The target is the bacterial PTS IIA-like nitrogen-regulatory protein PtsN.

Target sequence: MAFIDLIEPSVVQIPVRSKTKSEVLRELVDLLDKAGKLISADKALSALLDREAKGSTGLEEGIAVPHAKCDAVDQLTVAIGIAPDGIDFQAMDGKPSNLFFLLLAPPEQAGQHIEALSEIAKLTRSKSFCRLLLASQTPEEVVELFQEE

Starting nanobody, numbered sequentially along the chain: QVQLVESGGGLVQAGGSLRLSCAASGFTYRWTLIAWFRRAPGKEREFVAAILEPFNDPYYTDSVKGRFTISRDHAKNTVSLQMNSLRPEDTAVYYCARSDPRRGSLGEGGFDYWGQGTRVTVSA

Every structure and binding outcome here is a computed prediction, not a measurement.

## Mutant 1: Pro54Phe

Here Pro54Phe is examined, at a position in the binder's CDR2 loop where proline rests against the target's Leu59 and Met92. Predicted binding is essentially unaffected, and the starting design remains the current lead. Phenylalanine meets the same residues, so its larger ring seems to add little.

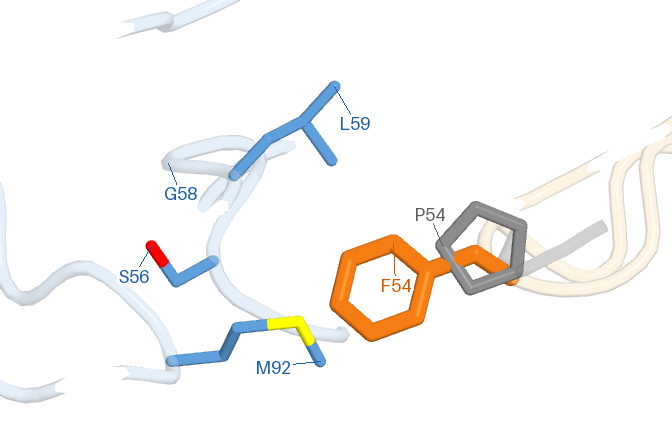
Pro54Phe near the target's Leu59 and Met92, with the old side chain gray, the new one orange and target residues blue. The close-ups each come from a single predicted structure, whose polar contacts are dashed; a bond that most other predictions lack is treated as absent in the text.

## Mutant 2: Tyr29Arg

Tyr29Arg replaces a CDR1 residue that has no consistent target contact in the starting design. In the prediction, this mutant looks like a step backward and is set aside. It cannot be placed reliably on the target, so contacts offer no explanation, though repulsion from the target's nearby Arg125 is possible.

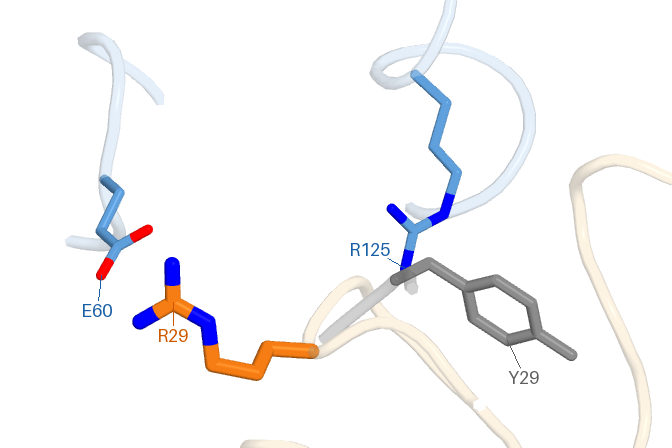
Tyr29Arg laid onto the earlier design's pose, with the target's Glu60 and Arg125.

## Mutant 3: Pro54Ile and Pro58Thr

In CDR2, Pro54 lies against the target's Leu59 and Met92, while Pro58 grazes its Lys69. If the binder takes on Pro54Ile and Pro58Thr, its engagement with the target is predicted to be enhanced, and this mutant becomes the current lead.

Ile54 keeps the contact with target Leu59, Thr58 brushes target Lys69 and Ile114, and the binder's Asp57 now reaches target Leu117. Removing the prolines may let the loop settle more comfortably, but neither replacement can be credited alone.

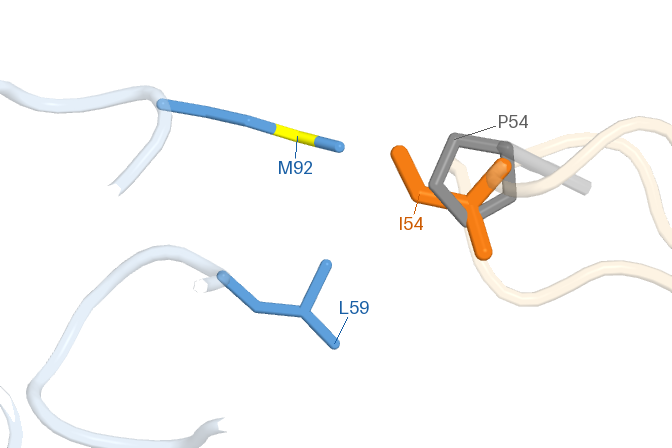
Pro54Ile with the target's Leu59 and Met92.

## Mutant 4: Phe55His

Next comes Phe55His in CDR2, where the phenylalanine nestles among the target's Thr57, Leu59, Val65 and His67 and makes a backbone hydrogen bond to its Arg51. Predicted binding is greatly diminished, and Phe55 stays. No trustworthy bound arrangement emerges. The smaller, more polar histidine probably fills this largely nonpolar patch poorly.

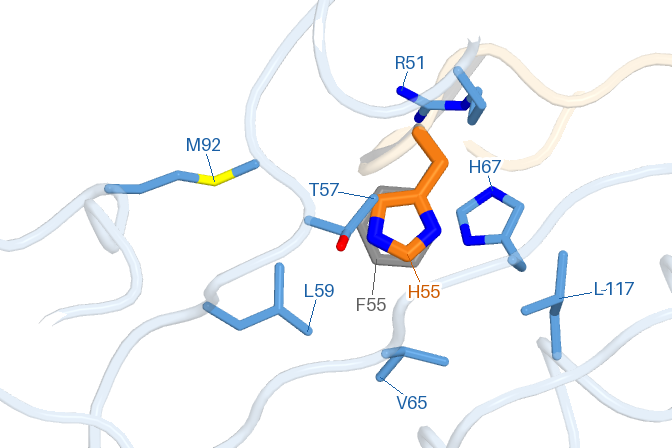
Phe55His laid onto the earlier design's pose, among target residues including Thr57, Leu59, Val65 and His67.

## Mutant 5: Ile54Asp and Ser99Leu

Ile54Asp alters the CDR2 contact with target Leu59, and Ser99Leu alters a CDR3 residue with no stable target partner. As modelled, the pair looks like a setback and is dropped.

Asp54 only skims target Met92, while Leu99 lies against target Ser118 and Ala121. The binder shifts, and among other changes its Leu52 leaves target Ile114 and its Tyr59 gains target Lys69 and His113. A charge beside nonpolar residues is a plausible cost, but the two effects cannot be separated.

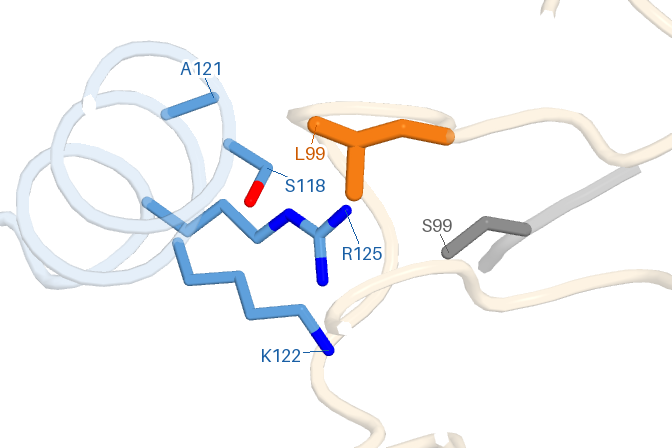
Ser99Leu with the target's Ser118, Ala121, Lys122 and Arg125.

## Mutant 6: Ala50Pro

Ala50 in CDR2 makes only glancing contact with the target's Ile114. If the binder takes on Ala50Pro, its engagement is expected to be preserved, and the current lead stands. Proline makes the same light contact, although the binder's Leu52 loses its packing on that isoleucine. A compact, uncharged residue appears to fit here.

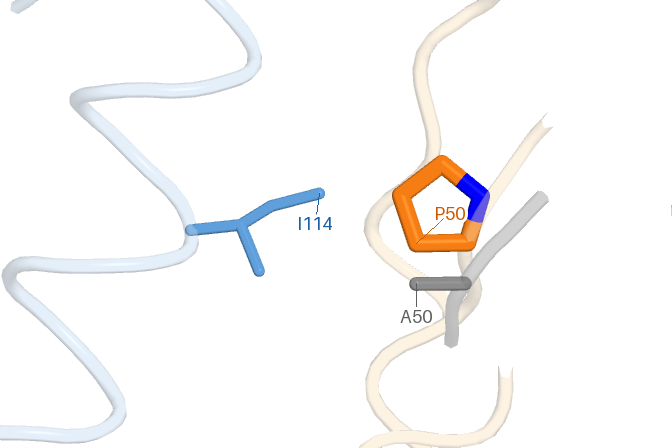
Ala50Pro beside the target's Ile114.

## Mutant 7: Tyr29Ser

Here Tyr29Ser is examined. In the current lead, this CDR1 tyrosine leans on the target's Arg125. Computed binding is about the same, so the replacement is not adopted.

Ser29 finds no lasting partner and the binder moves. Its Leu52 leaves target Ile114 and Leu117, while its Trp31 gains that leucine and its Pro101 forms a backbone hydrogen bond to target Ser118. Such gains and losses may cancel.

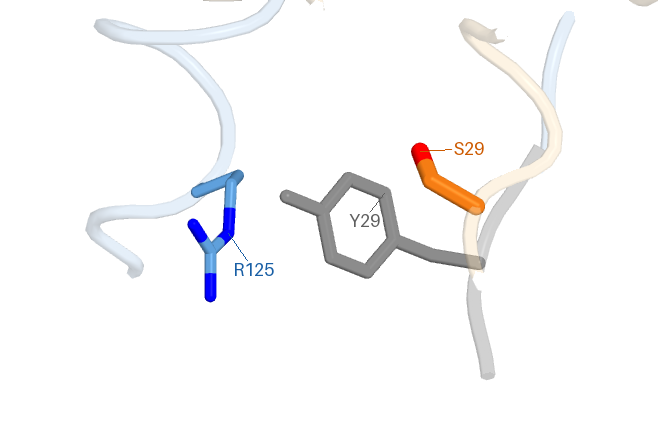
Tyr29Ser beside the target's Arg125.

## Mutant 8: Leu33Tyr

Leu33Tyr enlarges a CDR1 side chain that sits against Ile114 on a target helix. The mutant looks like a step backward in predicted binding, and Leu33 is kept.

Tyrosine still contacts target Ile114 and adds a hydrogen bond to its backbone. However, the binder's Leu52, Asp57 and Tyr59 lose target Ile114, Leu117 and Gly111, respectively. The larger ring probably holds its neighbours away from the helix.

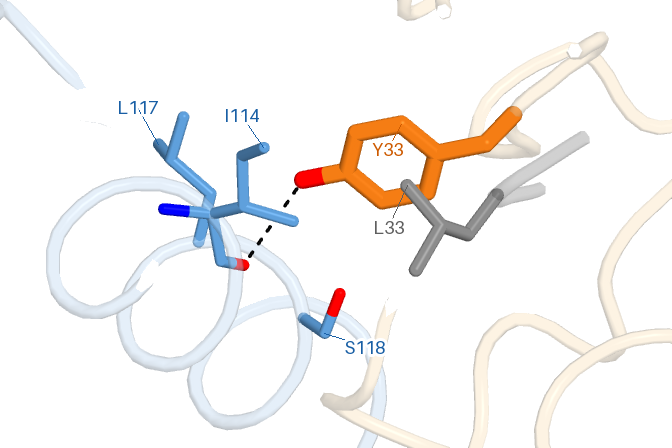
Leu33Tyr with the target's Ile114, Leu117 and Ser118.

## Mutant 9: Trp31Glu

Trp31 in CDR1 spans the target's Leu59, Val65, Ile120 and Ala121. If the binder takes on Trp31Glu, its engagement is predicted to be enhanced. This mutant is now the current lead.

Glu31 gives up those nonpolar contacts and lies along target Arg125, while the binder's Leu52 gains target Ser118. Opposite charges may help, and removing the bulky indole may let the binder sit better on the helix. A side chain with extensive contacts can still be worth replacing.

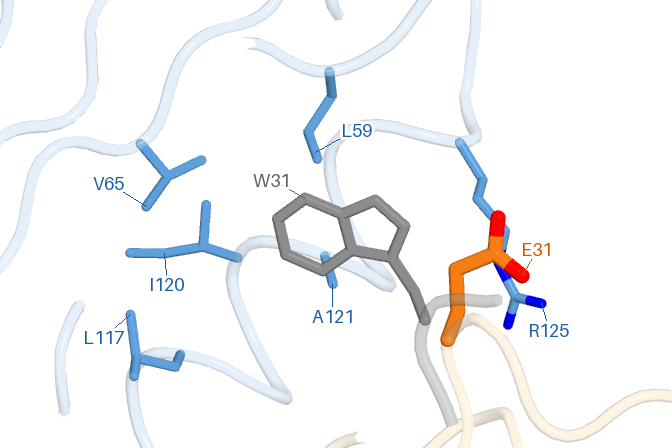
Trp31Glu among target residues including Leu59, Val65, Ile120, Ala121 and Arg125.

## Mutant 10: Pro101Gln

Pro101Gln is examined in CDR3, where the proline just reaches the target's Lys122. Predicted binding is enhanced, and the replacement joins the current lead. Gln101 makes a backbone hydrogen bond to that lysine, so the benefit may come more from freeing the main chain of proline's ring than from the glutamine side chain.

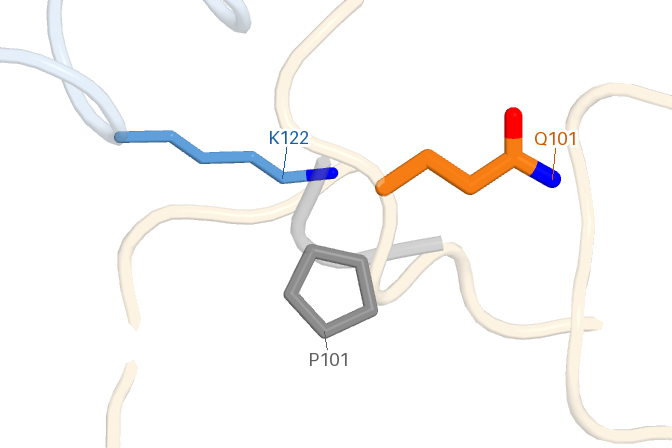
Pro101Gln with the target's Lys122, the old binder laid onto the new pose.

## Mutant 11: Ser99Ile

Ser99Ile removes a CDR3 serine that now hydrogen-bonds to the target's Lys122. In the model this looks like a wash, and serine stays.

Ile99 merely grazes target Ser118. Among other changes, the binder's Asp57 gains a salt bridge to target Lys69, while its Tyr29 and Glu31 lose packing on target Arg125 and Ala121. The lost hydrogen bond seems to be either minor or compensated.

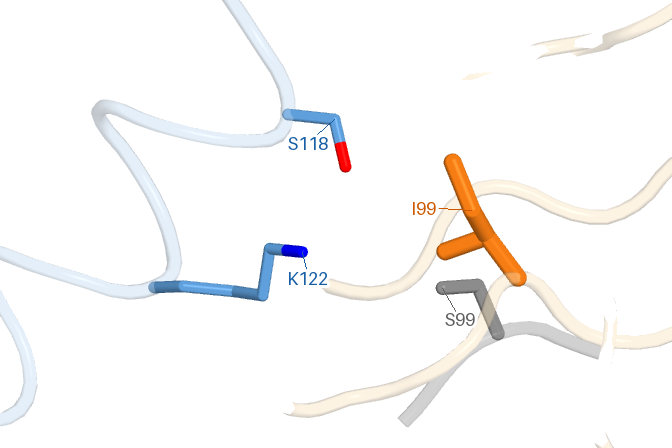
Ser99Ile with the target's Ser118 and Lys122.

## Mutant 12: Leu52Ile

Leu52 in CDR2 fits against Ile114, Leu117 and Ser118 on the target helix. With Leu52Ile, engagement is expected to be impaired, so leucine is retained. Isoleucine meets the same residues, and the binder's Phe55 even gains target Leu117. The contacts do not explain the decline, though branching nearer the backbone may fit less well.

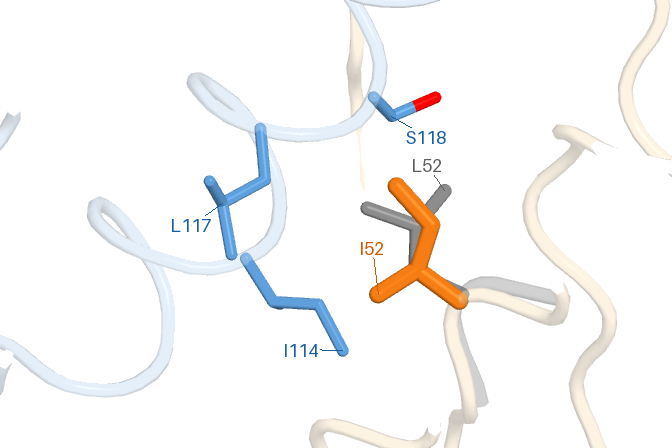
Leu52Ile with the target's Ile114, Leu117 and Ser118.

## Mutant 13: Tyr29Ser and Glu31Thr

Here Tyr29Ser and Glu31Thr are examined together in CDR1. Both original residues lie against target Arg125, and Glu31 now also forms a salt bridge with it and contacts target Ala121. Predicted binding is little affected, leaving the current lead in place.

Ser29 only brushes the arginine, Thr31 keeps just the alanine, and the binder's Ser99 gains a backbone hydrogen bond to target Lys122. The salt bridge appears dispensable, which suggests that Trp31Glu helps mainly by removing bulk.

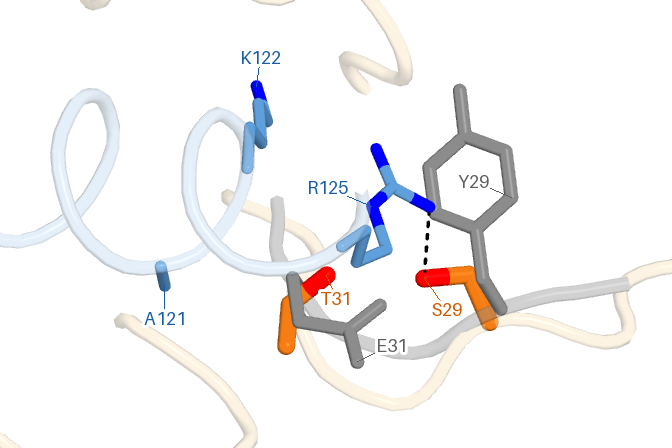
Glu31Thr and Tyr29Ser with the target's Ala121, Lys122 and Arg125.

## Mutant 14: Leu33Tyr

Leu33Tyr is now tried on the current lead, where the leucine contacts target Ile114 and Ser118. The prediction again looks like a step backward, and the replacement is discarded.

Tyr33 keeps both partners and hydrogen-bonds to the isoleucine's backbone, while the binder's Arg30 bonds to the backbone of target Ala121 and Thr124. Yet the binder's Glu31 and Leu106 lose packing on target Arg125 and Gly111, and its Ser99 loses the bond to target Lys122. New hydrogen bonds apparently fail to repay the disturbed fit.

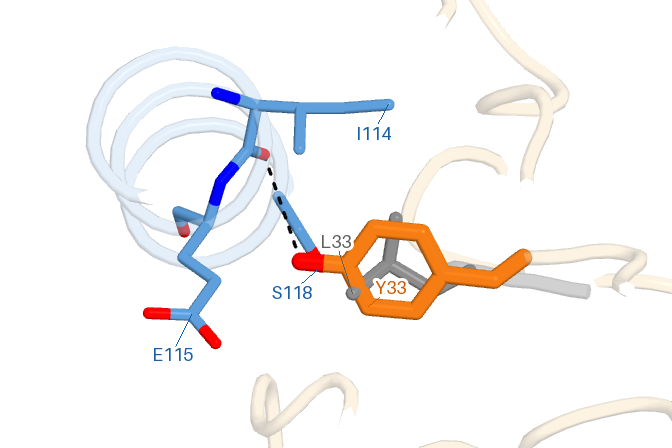
Leu33Tyr with the target's Ile114, Glu115 and Ser118.

## Mutant 15: Ala50Lys

The binder's small Ala50 lightly touches target Ile114. If the binder takes on Ala50Lys, its engagement is predicted to be severely impaired, and alanine stays.

Lys50 presses against that isoleucine and forms a salt bridge with target Glu115. Meanwhile, the binder's Tyr59 and Leu106 both lose target Ile114, and Leu106 also loses target Gly111. The long, charged side chain likely crowds out nonpolar packing worth more than the salt bridge.

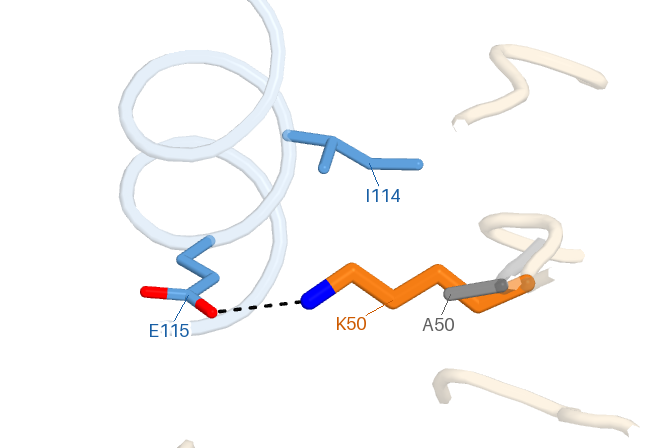
Ala50Lys with the target's Ile114 and Glu115.

## Mutant 16: Leu52Arg

Leu52Arg is examined at the CDR2 leucine that covers target Ile114, Leu117 and Ser118. Computed binding is sharply diminished, and the current lead is unchanged. The mutant's position on the target is too uncertain to assign contacts. Arginine is presumably too long and too polar for this mostly hydrophobic helix face.

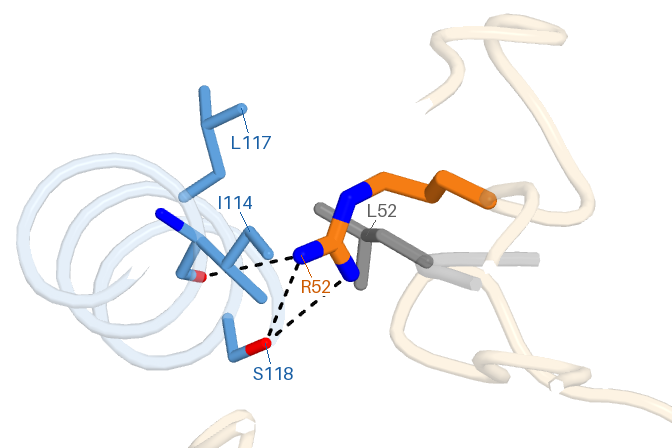
Leu52Arg with the target's Ile114, Leu117 and Ser118.

## Mutant 17: Thr32Asn

Thr32Asn changes a CDR1 residue in faint contact with the target's Ser118 and Lys122. The predicted result looks like a wash, so threonine remains. Asn32 has no persistent target contact, suggesting that this position contributes little directly.

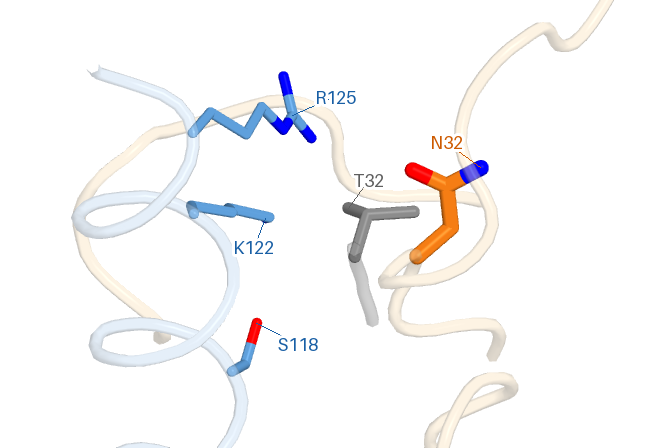
Thr32Asn with the target's Ser118, Lys122 and Arg125.

## What the predictions favor

The best design overall is mutant 10, which carries Trp31Glu, Pro54Ile, Pro58Thr and Pro101Gln. Its predicted binding is far better than the starting design's, and its interface is modelled with confidence.

Final sequence: QVQLVESGGGLVQAGGSLRLSCAASGFTYRETLIAWFRRAPGKEREFVAAILEIFNDTYYTDSVKGRFTISRDHAKNTVSLQMNSLRPEDTAVYYCARSDQRRGSLGEGGFDYWGQGTRVTVSA

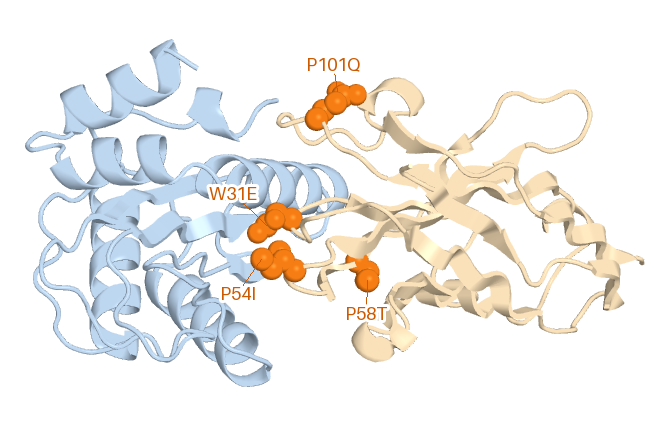
The final complex, with the target pale blue, the binder pale orange and side chains that differ from the start as orange spheres.

The predictions favor close nonpolar packing on the target helix around Ile114, Leu117 and Ser118. The binder does best with leucine at 33 and 52, where tyrosine at the first and even isoleucine at the second fare worse. Its position 50 suits a compact residue such as alanine or proline. Its Tyr59 and Leu106 also cover target Ile114, although neither is varied.

On the neighbouring target patch of Thr57, Leu59, Val65 and His67, the binder's Phe55 is strongly preferred to histidine. It is supported by a nonpolar residue at binder position 54 and by the untested Asp57, which pairs with target Arg51.

Toward target Ala121, Lys122 and Arg125, the models favor glutamate over tryptophan at binder position 31 and glutamine over proline at 101. They tolerate the binder's Ser29, alone or with Thr31, as well as Asn32 or Ile99. They argue against arginine at binder positions 29 and 52, lysine at 50, and any new hydrogen bond or salt bridge that costs the packing around target Ile114.